# Antibody mutations against a tetratricopeptide repeat protein

An arginine in a loop between helices marked the site addressed here, on a tetratricopeptide repeat protein from Enterobacter cloacae. Around it lay aspartates, tyrosines and exposed backbone. The binder was an antibody Fv, numbered sequentially along each chain. All structures and outcomes below were computed, and none was tested in the laboratory.

Target sequence: MRLLFFLFIISATSCVSQPTNIDLATETNADDLYTIANMYSSGFGAPKDIGTAFKLYEKAARLGNVDAQLAVGDFYYDGTEVQRSYSKARYWYEKSARGGNAISQSNLGYMYLNGEGVSVDNKPARFWFELAVKQGDPAAECFFGV

Starting antibody: VH: EVQLVESGGGLVQPGGSLRLSCAASGFFLFNSSIHWVRQAPGKGLEWVGWINARYGITDYADSVKGRFTISADTSKNTAYLQMNSLRAEDTAVYYCARYRFSLGYWGQGTLVTVSS VL: DIQMTQSPSSLSASVGDRVTITCRASQDIDKELAWYQQKPGKAPKLLIYSASKLLSGVPSRFSGSGSGTDFTLTISSLQPEDFATYYCQQDLNSRLTFGQGTKVEIK

A model of the two together, with the target as the first chain:
């Protein structure tokens, strides 16, 4: 981490981001995969490549990285690199929400309130919004508060 | 409440440039996808492009690719449409919209007129 | 890109009429279809998403149906405030496309 910042901040010469030579097919650390996916998504530390980023997010999500599960949910919700699917978005948001991600908890509450990928059901909607509010998510407080 | 306010429209000569702003309130831009849609006078709706700032994703309609750039400043909760090499056919009302249940939230639009 | 074709391009109707507008996609878009209403000088307003799901606050006289390539918007009993232009829009993925619009006018 610190070495990457140092290389990027070296102002004396212009440096081109270089892809890592990590064997992505065999990498099993979910947090490392998530970090590498972010590099491909942003183009910082690797050439920008949203398709590669999605594959890495998906692998990290399957290995239990909670932020990657949010990312895969968002890709299905927006139809990025995949056909849009509210039901698959909900599936990944639920995994992420159960892992404590407040944004996913708010997204899942919203999906139950409005029937995206599930039948409308205000009970689970309230449940998930209340968890997000407990973590201080302003979107959940604004939406659910009154 | 969710609000989107476009600004920066006006009269510009062909070949010129203009930057439109989409100021968002009632939600965080970093957690949302923003689309730009335009409508030429008396014509239908045309998708221009979109951004998701969290993941660094942008994409553009073929008619504007290479000339238009969508960006966001999440600290100002504002998205931008930079329009370069403007043509007469770019004359339109430009809307920004938040993707939620498809394009559920729209601004009121800003008019761009490209004319000599 | 996915082409969206609306029919008819315009129609004239009286208050109380049943109005039907169709939209055809150039490829299978499953149920990823939205309907919008636009009045002159105003931004479009989302009515229906996922082909048939009515947005909160939209009157129940509006309904949507269809899947695959063929979709229908129905207004069961036209009201004075329903005279507007209607657009379909596919959102199978992030690259959205709209139909050319259908103008509903007073007879």
């Amino acid at each position: 981490m610190r070495l990457l910042f140092f290389l990027f901040i070296i102002s004396a010469t212009s440096c081109v981001s270089q892809p890592t030579n990590i064997d992505l097919a065999t990498e099993t650390n979910a947090d490392d995969l998530y970090t590498i996916a972010n590099m491909y998504s942003s183009g910082f530390g690797a050439p920008k490549d949203i398709g590669t980023a999605f594959k890495l997010y998906e692998k990290a999500a399957r290995l239990g990285n909670v932020d990657a599960q949010l990312a895969v949910g968002d890709f299905y919700y927006d139809g990025t690199e995949v056909q849009r699917s509210y039901s698959k978005a909900r599936y990944w948001y639920e995994k992420s929400a159960r892992g404590g991600n407040a944004i996913s908890q708010s997204n899942l509450g919203y999906m139950y309130l409005n029937g995206e990928g599930v039948s409308v059901d205000n009970k689970p909607a309230r449940f998930w919004f209340e968890l997000a509010v407990k973590q201080g998510d302003p979107a959940a407080e604004c939406f659910f508060g009154v | 409440e969710v609000q989107l306010v476009e600004s920066g429209g006006g009269l510009v000569q062909p070949g010129g440039s203009l930057r439109l702003s989409c100021a968002a309130s009632g939600f965080f831009l970093f957690n949302s996808s923003i689309h730009w849609v335009r409508q030429a006078p008396g014509k239908g709706l045309e998708w221009v492009g979109w951004i998701n700032a969290r993941y660094g994703i942008t994409d553009y309609a073929d008619s504007v690719k290479g000339r238009f750039t969508i960006s966001a400043d999440t600290s100002k909760n504002t998205a931008y449409l930079q329009m370069n090499s403007l043509r007469a056919e770019d004359t339109a009302v430009y809307y920004c919209a938040r993707y939620r249940f498809s394009l559920g939230y729209w601004g009121q639009g800003t008019l761009v007129t490209v004319s000599s | 890109d996915i082409q969206m074709t609306q029919s008819p391009s315009s129609l004239s109707a009286s208050v109380g009429d049943r109005v039907t507008i169709t939209c055809r996609a150039s490829q299978d878009i499953d149920k990823e279809l939205a309907w919008y209403q636009q009045k002159p000088g105003k931004a479009p307003k989302l009515l229906i998403y996922s082909a048939s799901k009515l947005l909160s606050g939209v009157p129940s006289r509006f309904s949507g149906s269809g899947s695959g390539t063929d979709f229908t918007l129905t207004i069961s009993s036209l009201q004075p405030e329903d005279f507007a232009t209607y657009y379909c829009q596919q959102d199978l993925n992030s690259r959205l496309t709209f139909g050319q619009g259908t103008k509903v006018e007073i007879k």

Each design was made from the best so far, called the working design, and compared with it.

## 1. Light-chain S94->G

Light-chain S94->G was predicted to be severely damaging. This CDR-L3 serine had formed a backbone hydrogen bond with target G79, and the mutant could not be placed reliably. Glycine retains the bonding atoms, but its flexibility may have unsettled the loop.

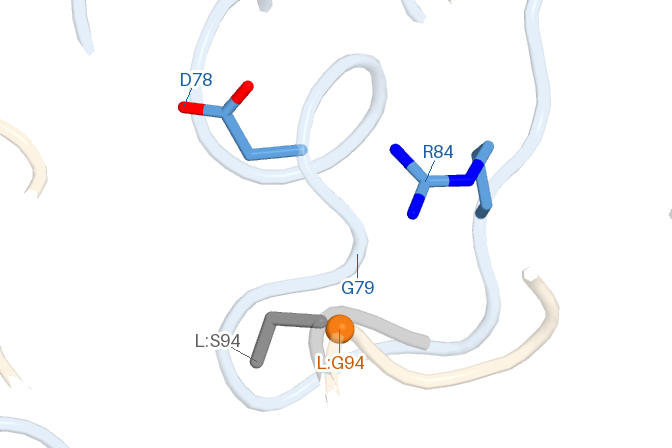
Light-chain S94->G is laid onto the earlier pose near target D78, G79 and R84, with the old side chain gray, the new one orange and target residues blue. Here and below, any dashes link polar atoms that lie close in one sampled model; the discussion ignores those that don't recur across predictions.

## 2. Light-chain Y49->N

With light-chain Y49->N, predicted affinity fell. The framework tyrosine had hydrogen-bonded to the backbone of target N114. The new pose was uncertain, but asparagine was plausibly too short to bridge that gap.

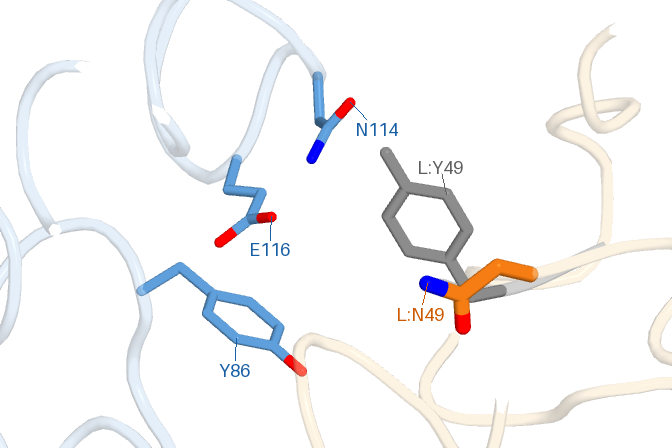
Light-chain Y49->N is shown with target Y86, N114 and E116.

## 3. Heavy-chain G56->F

Heavy-chain G56->F was expected to enhance affinity and entered the working design. The CDR-H2 glycine had offered only a backbone hydrogen bond to target K48. Phenylalanine kept it and rested against target S41 and S42, apparently covering surface that had gone unused.

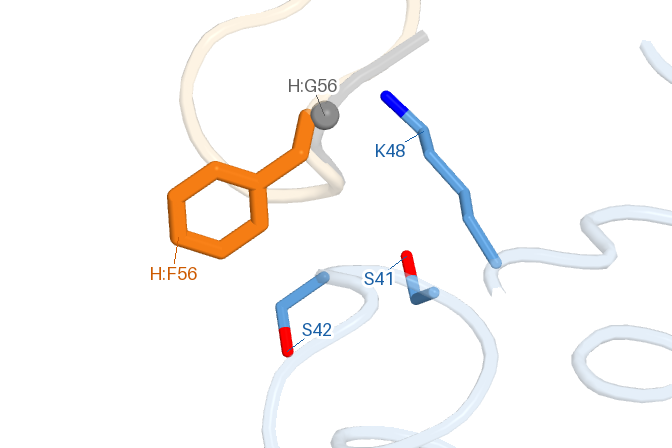
Heavy-chain G56->F is shown with target S41, S42 and K48.

## 4. Light-chain D30->E and D91->Y

Together, light-chain D30->E and D91->Y came out behind in the prediction. In CDR-L1, the longer glutamate turned a faint contact with target Q83 into a hydrogen bond. In CDR-L3, tyrosine kept the backbone bond to target R84 and added packing on target Y86, but gave up the salt bridge to R84. The lost charge may have mattered, though neither mutation was tried alone.

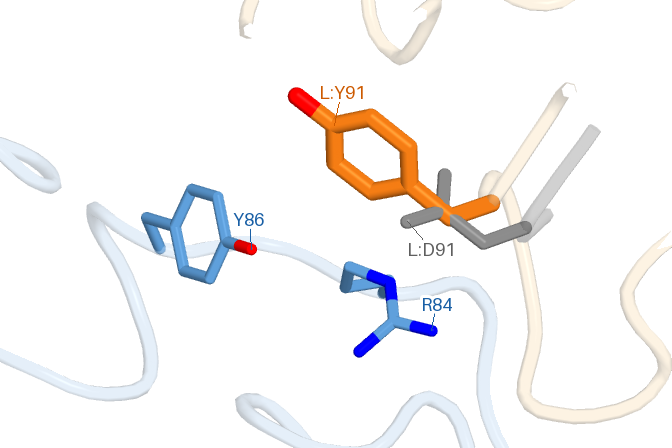
Light-chain D91->Y is shown with target R84 and Y86.

## 5. Heavy-chain F56->I and F101->L, light-chain S94->T

Heavy-chain F56->I and F101->L with light-chain S94->T were expected to reduce affinity. I56 no longer packed on target S41. In CDR-H3, L101 still touched target E116 but lost the packing on target N114 and the backbone bond to target Y77. T94 traded its backbone bond with target G79 for contact with target D78, and light-chain Y49 lost its hydrogen bond. Any of these losses could have contributed.

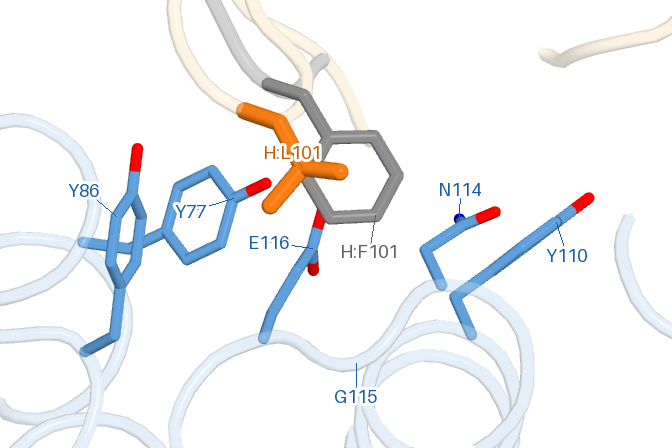
Heavy-chain F101->L is shown with target Y77, Y86, Y110, N114, G115 and E116.

## 6. Light-chain L92->H

Predicted affinity fell sharply with light-chain L92->H. The CDR-L3 leucine had lain against target Q83 while its backbone paired with that of target R84. The mutant had no dependable pose, so its contacts could not explain the drop.

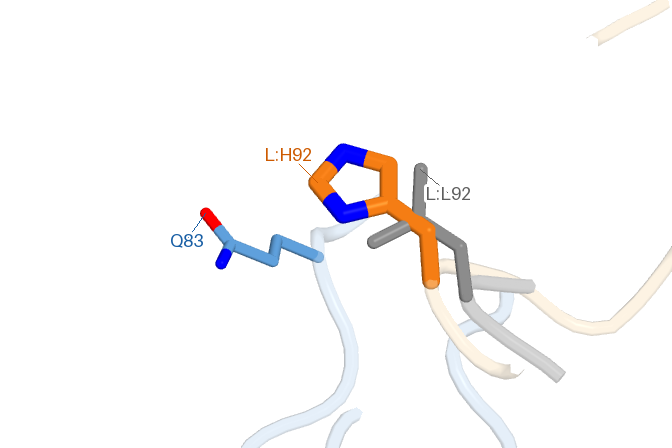
Light-chain L92->H is shown with target Q83.

## 7. Heavy-chain F56->M and R100->Q, light-chain L92->R

Heavy-chain F56->M and R100->Q with light-chain L92->R were predicted to be tolerated, and the working design stayed unchanged. M56 touched target S42 but not S41, and Q100 in CDR-H3 only grazed target Y110, where arginine had packed. R92 preserved leucine's contacts and added a hydrogen bond to target Q83, so this position could accept a polar side chain. Gains and losses may have cancelled.

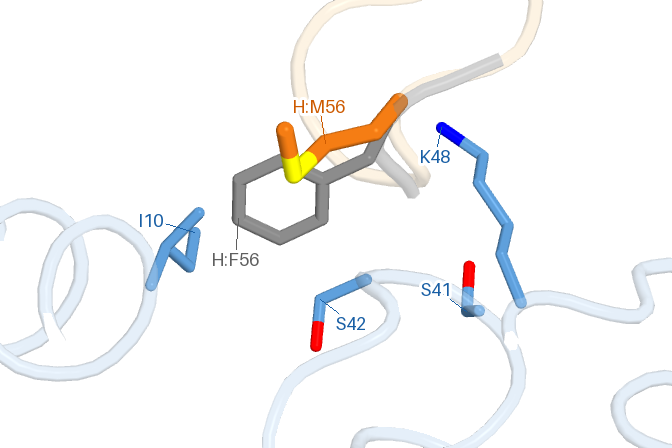
Heavy-chain F56->M is shown with target I10, S41, S42 and K48.

## 8. Light-chain S94->L

Light-chain S94->L came out far behind in the prediction. Serine's backbone bond with target G79 gave way to an unresolved pose. Such close backbone pairing probably left little room for leucine's bulk.

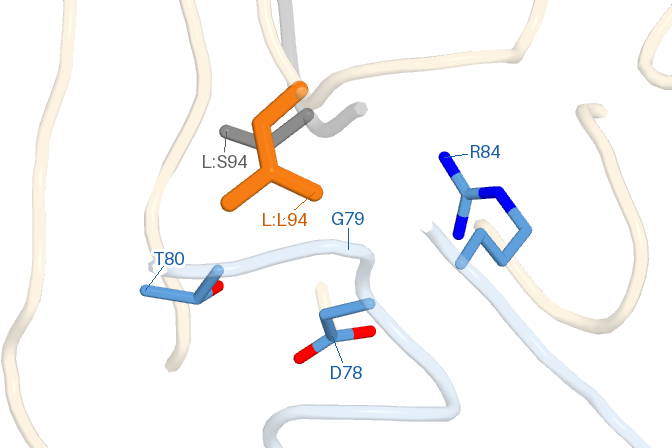
Light-chain S94->L is laid onto the earlier pose near target D78, G79, T80 and R84.

## 9. Heavy-chain F28->Y

Heavy-chain F28->Y left predicted affinity about level and was not adopted. This CDR-H1 ring still packed on target P138 and now also met target A139, but the added hydroxyl found no hydrogen-bond partner on the target.

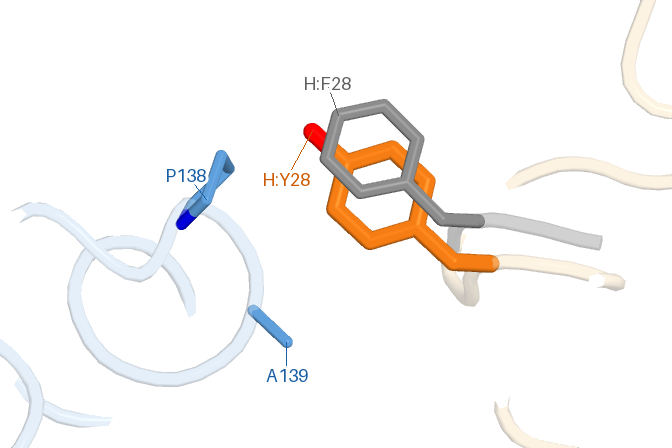
Heavy-chain F28->Y is shown with target P138 and A139.

## 10. Heavy-chain N52->R

With heavy-chain N52->R, predicted affinity rose greatly, and the mutation joined the working design. The CDR-H2 asparagine had hydrogen-bonded to target D78. Arginine, longer and positively charged, formed salt bridges with both target D74 and D78, which lie a helical turn apart. This charge match apparently outweighed the loss of the heavy-chain S33 bond to D78 and the light-chain D91 salt bridge to target R84.

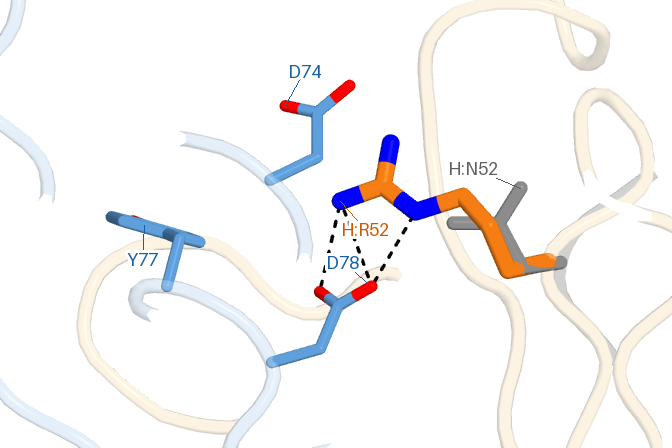
Heavy-chain N52->R is shown with target D74, Y77 and D78.

## 11. Heavy-chain R52->N and Y55->I

Heavy-chain R52->N with Y55->I was expected to reduce affinity greatly. Neutral hydrogen bonds replaced the salt bridges to target D74 and D78. In CDR-H2, I55 still packed on target Y57, A71 and F75 but lacked tyrosine's hydrogen bond to D74. Heavy-chain F30 and R54 gained packing, while heavy-chain F101 and light-chain Y49 lost hydrogen bonds. Undoing the arginine could itself account for the fall, leaving isoleucine's share unknown.

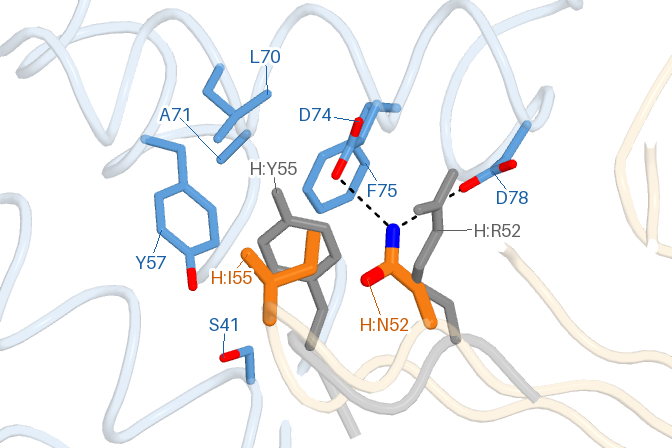
Heavy-chain Y55->I and R52->N are shown with target S41, Y57, L70, A71, D74, F75 and D78.

## 12. Heavy-chain F101->Y, light-chain S94->N

Heavy-chain F101->Y with light-chain S94->N drew level in the prediction and was not carried forward. Y101 reproduced phenylalanine's contacts with target Y77, N114 and E116. N94 kept a backbone bond with target D78 and lost the one with G79, but hydrogen-bonded to target R84, perhaps in compensation.

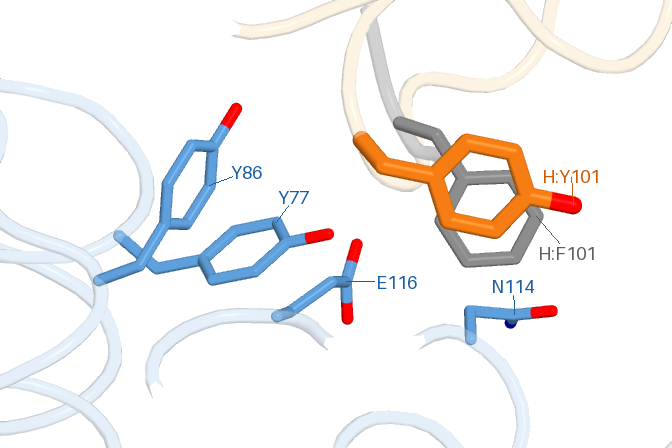
Heavy-chain F101->Y is shown with target Y77, Y86, N114 and E116.

## 13. Heavy-chain F28->L, light-chain E32->D and L92->I

Heavy-chain F28->L with light-chain E32->D and L92->I was predicted to be tolerated, without displacing the working design. These conservative exchanges altered little. L28 still packed on target P138, I92 kept the contacts with target Q83 and R84, and D32 in CDR-L1 only brushed the target, as glutamate had.

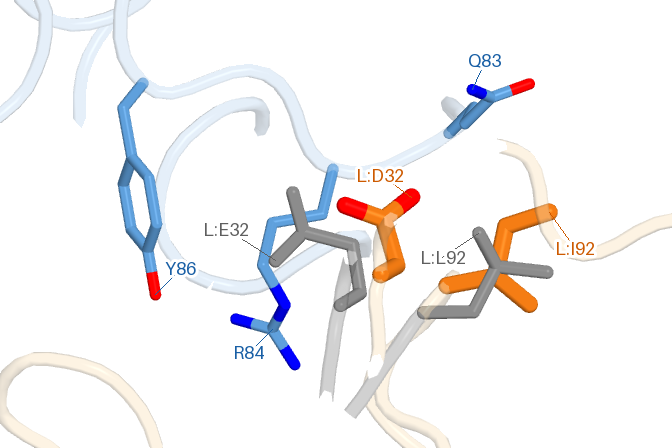
Light-chain L92->I and E32->D are shown with target Q83, R84 and Y86.

## 14. Heavy-chain F56->N and R100->I, light-chain Y49->K

Heavy-chain F56->N and R100->I with light-chain Y49->K were predicted to be damaging. N56 gave up the packing on target S41 and S42, and K49 lost the bond to target N114, while I100 still met target Y110. Heavy-chain Y55 slipped off target F75, although light-chain D91 regained its salt bridge. The result agreed with earlier preferences for rings at positions 56 and 49, without isolating either.

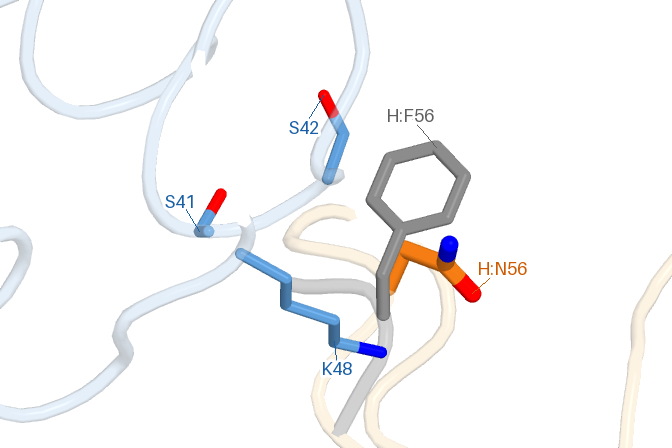
Heavy-chain F56->N is shown with target S41, S42 and K48.

## 15. Light-chain E32->Y, N93->T and S94->A

Light-chain E32->Y, N93->T and S94->A came out ahead in the prediction, and all entered the working design. Where glutamate had scarcely made contact, Y32 packed on target R84 and Y86 and hydrogen-bonded to their backbones. In CDR-L3, T93 lost contact with target G79 but kept its backbone bond to R84, and A94 preserved the pairing with target D78 and G79. Tyrosine's reach offered a plausible explanation, but the credit belonged to the set.

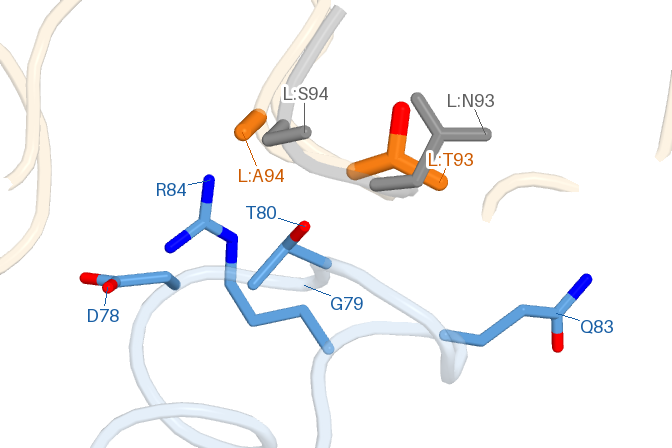
Light-chain S94->A and N93->T are shown with target D78, G79, T80, Q83 and R84.

## 16. Heavy-chain S33->G and F101->A

Heavy-chain S33->G with F101->A was predicted to be advantageous, and both were retained. Glycine removed a marginal CDR-H1 contact with target D78. Alanine surrendered packing on target Y77, Y86, Y110, M111 and N114, yet made backbone bonds to Y77 and E116. Neighboring heavy-chain R100 now packed on and hydrogen-bonded to Y77. Removing the ring may have let the loop settle differently, though the two mutations were not separated.

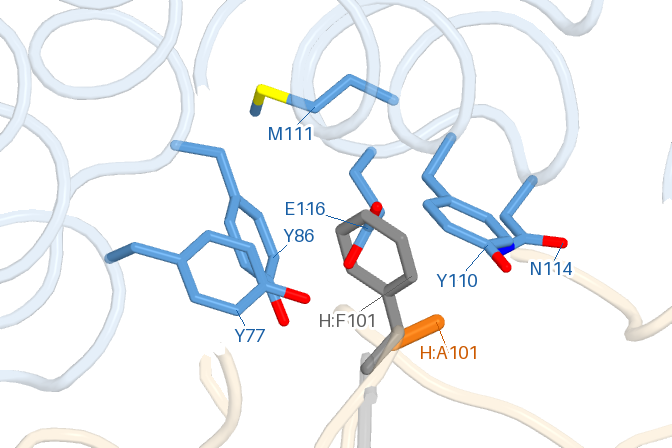
Heavy-chain F101->A is shown with target Y77, Y86, Y110, M111, N114 and E116.

## The final antibody and the target's preferences

Design 16 was the best overall, with a confidently modelled interface and predicted affinity far above that of the start. It carried heavy-chain S33->G, N52->R, G56->F and F101->A, and light-chain E32->Y, N93->T and S94->A.

Final antibody: VH: EVQLVESGGGLVQPGGSLRLSCAASGFFLFNSGIHWVRQAPGKGLEWVGWIRARYFITDYADSVKGRFTISADTSKNTAYLQMNSLRAEDTAVYYCARYRASLGYWGQGTLVTVSS VL: DIQMTQSPSSLSASVGDRVTITCRASQDIDKYLAWYQQKPGKAPKLLIYSASKLLSGVPSRFSGSGSGTDFTLTISSLQPEDFATYYCQQDLTARLTFGQGTKVEIK

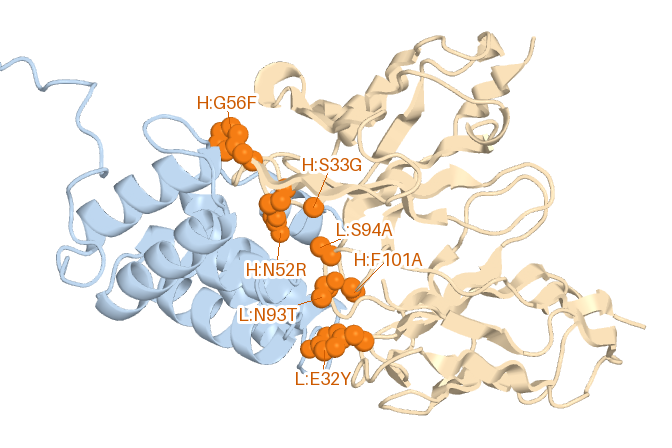
The final complex shows the target in pale blue and the antibody in pale orange, with side chains that differ from the start as orange spheres.

The predictions most clearly favored arginine at heavy-chain 52, facing target D74 and D78, and phenylalanine at heavy-chain 56, over target S41 and S42. Heavy-chain Y55 supplied a ring and hydroxyl around target D74 and F75, heavy-chain Y99 held target Y77, R84 and Y86, and light-chain Y49 reached the backbone of target N114.

Around target R84, the favored arrangement paired the CDR-L3 backbone with the target's, with aspartate at light-chain 91 and a small serine or alanine at 94. Tyrosine at light-chain 32 and alanine at heavy-chain 101 were favored only as parts of combinations.

The predictions argued against glycine or leucine at light-chain 94, histidine at light-chain 92, asparagine at light-chain 49, and giving up the positive charge that faced the target's aspartates.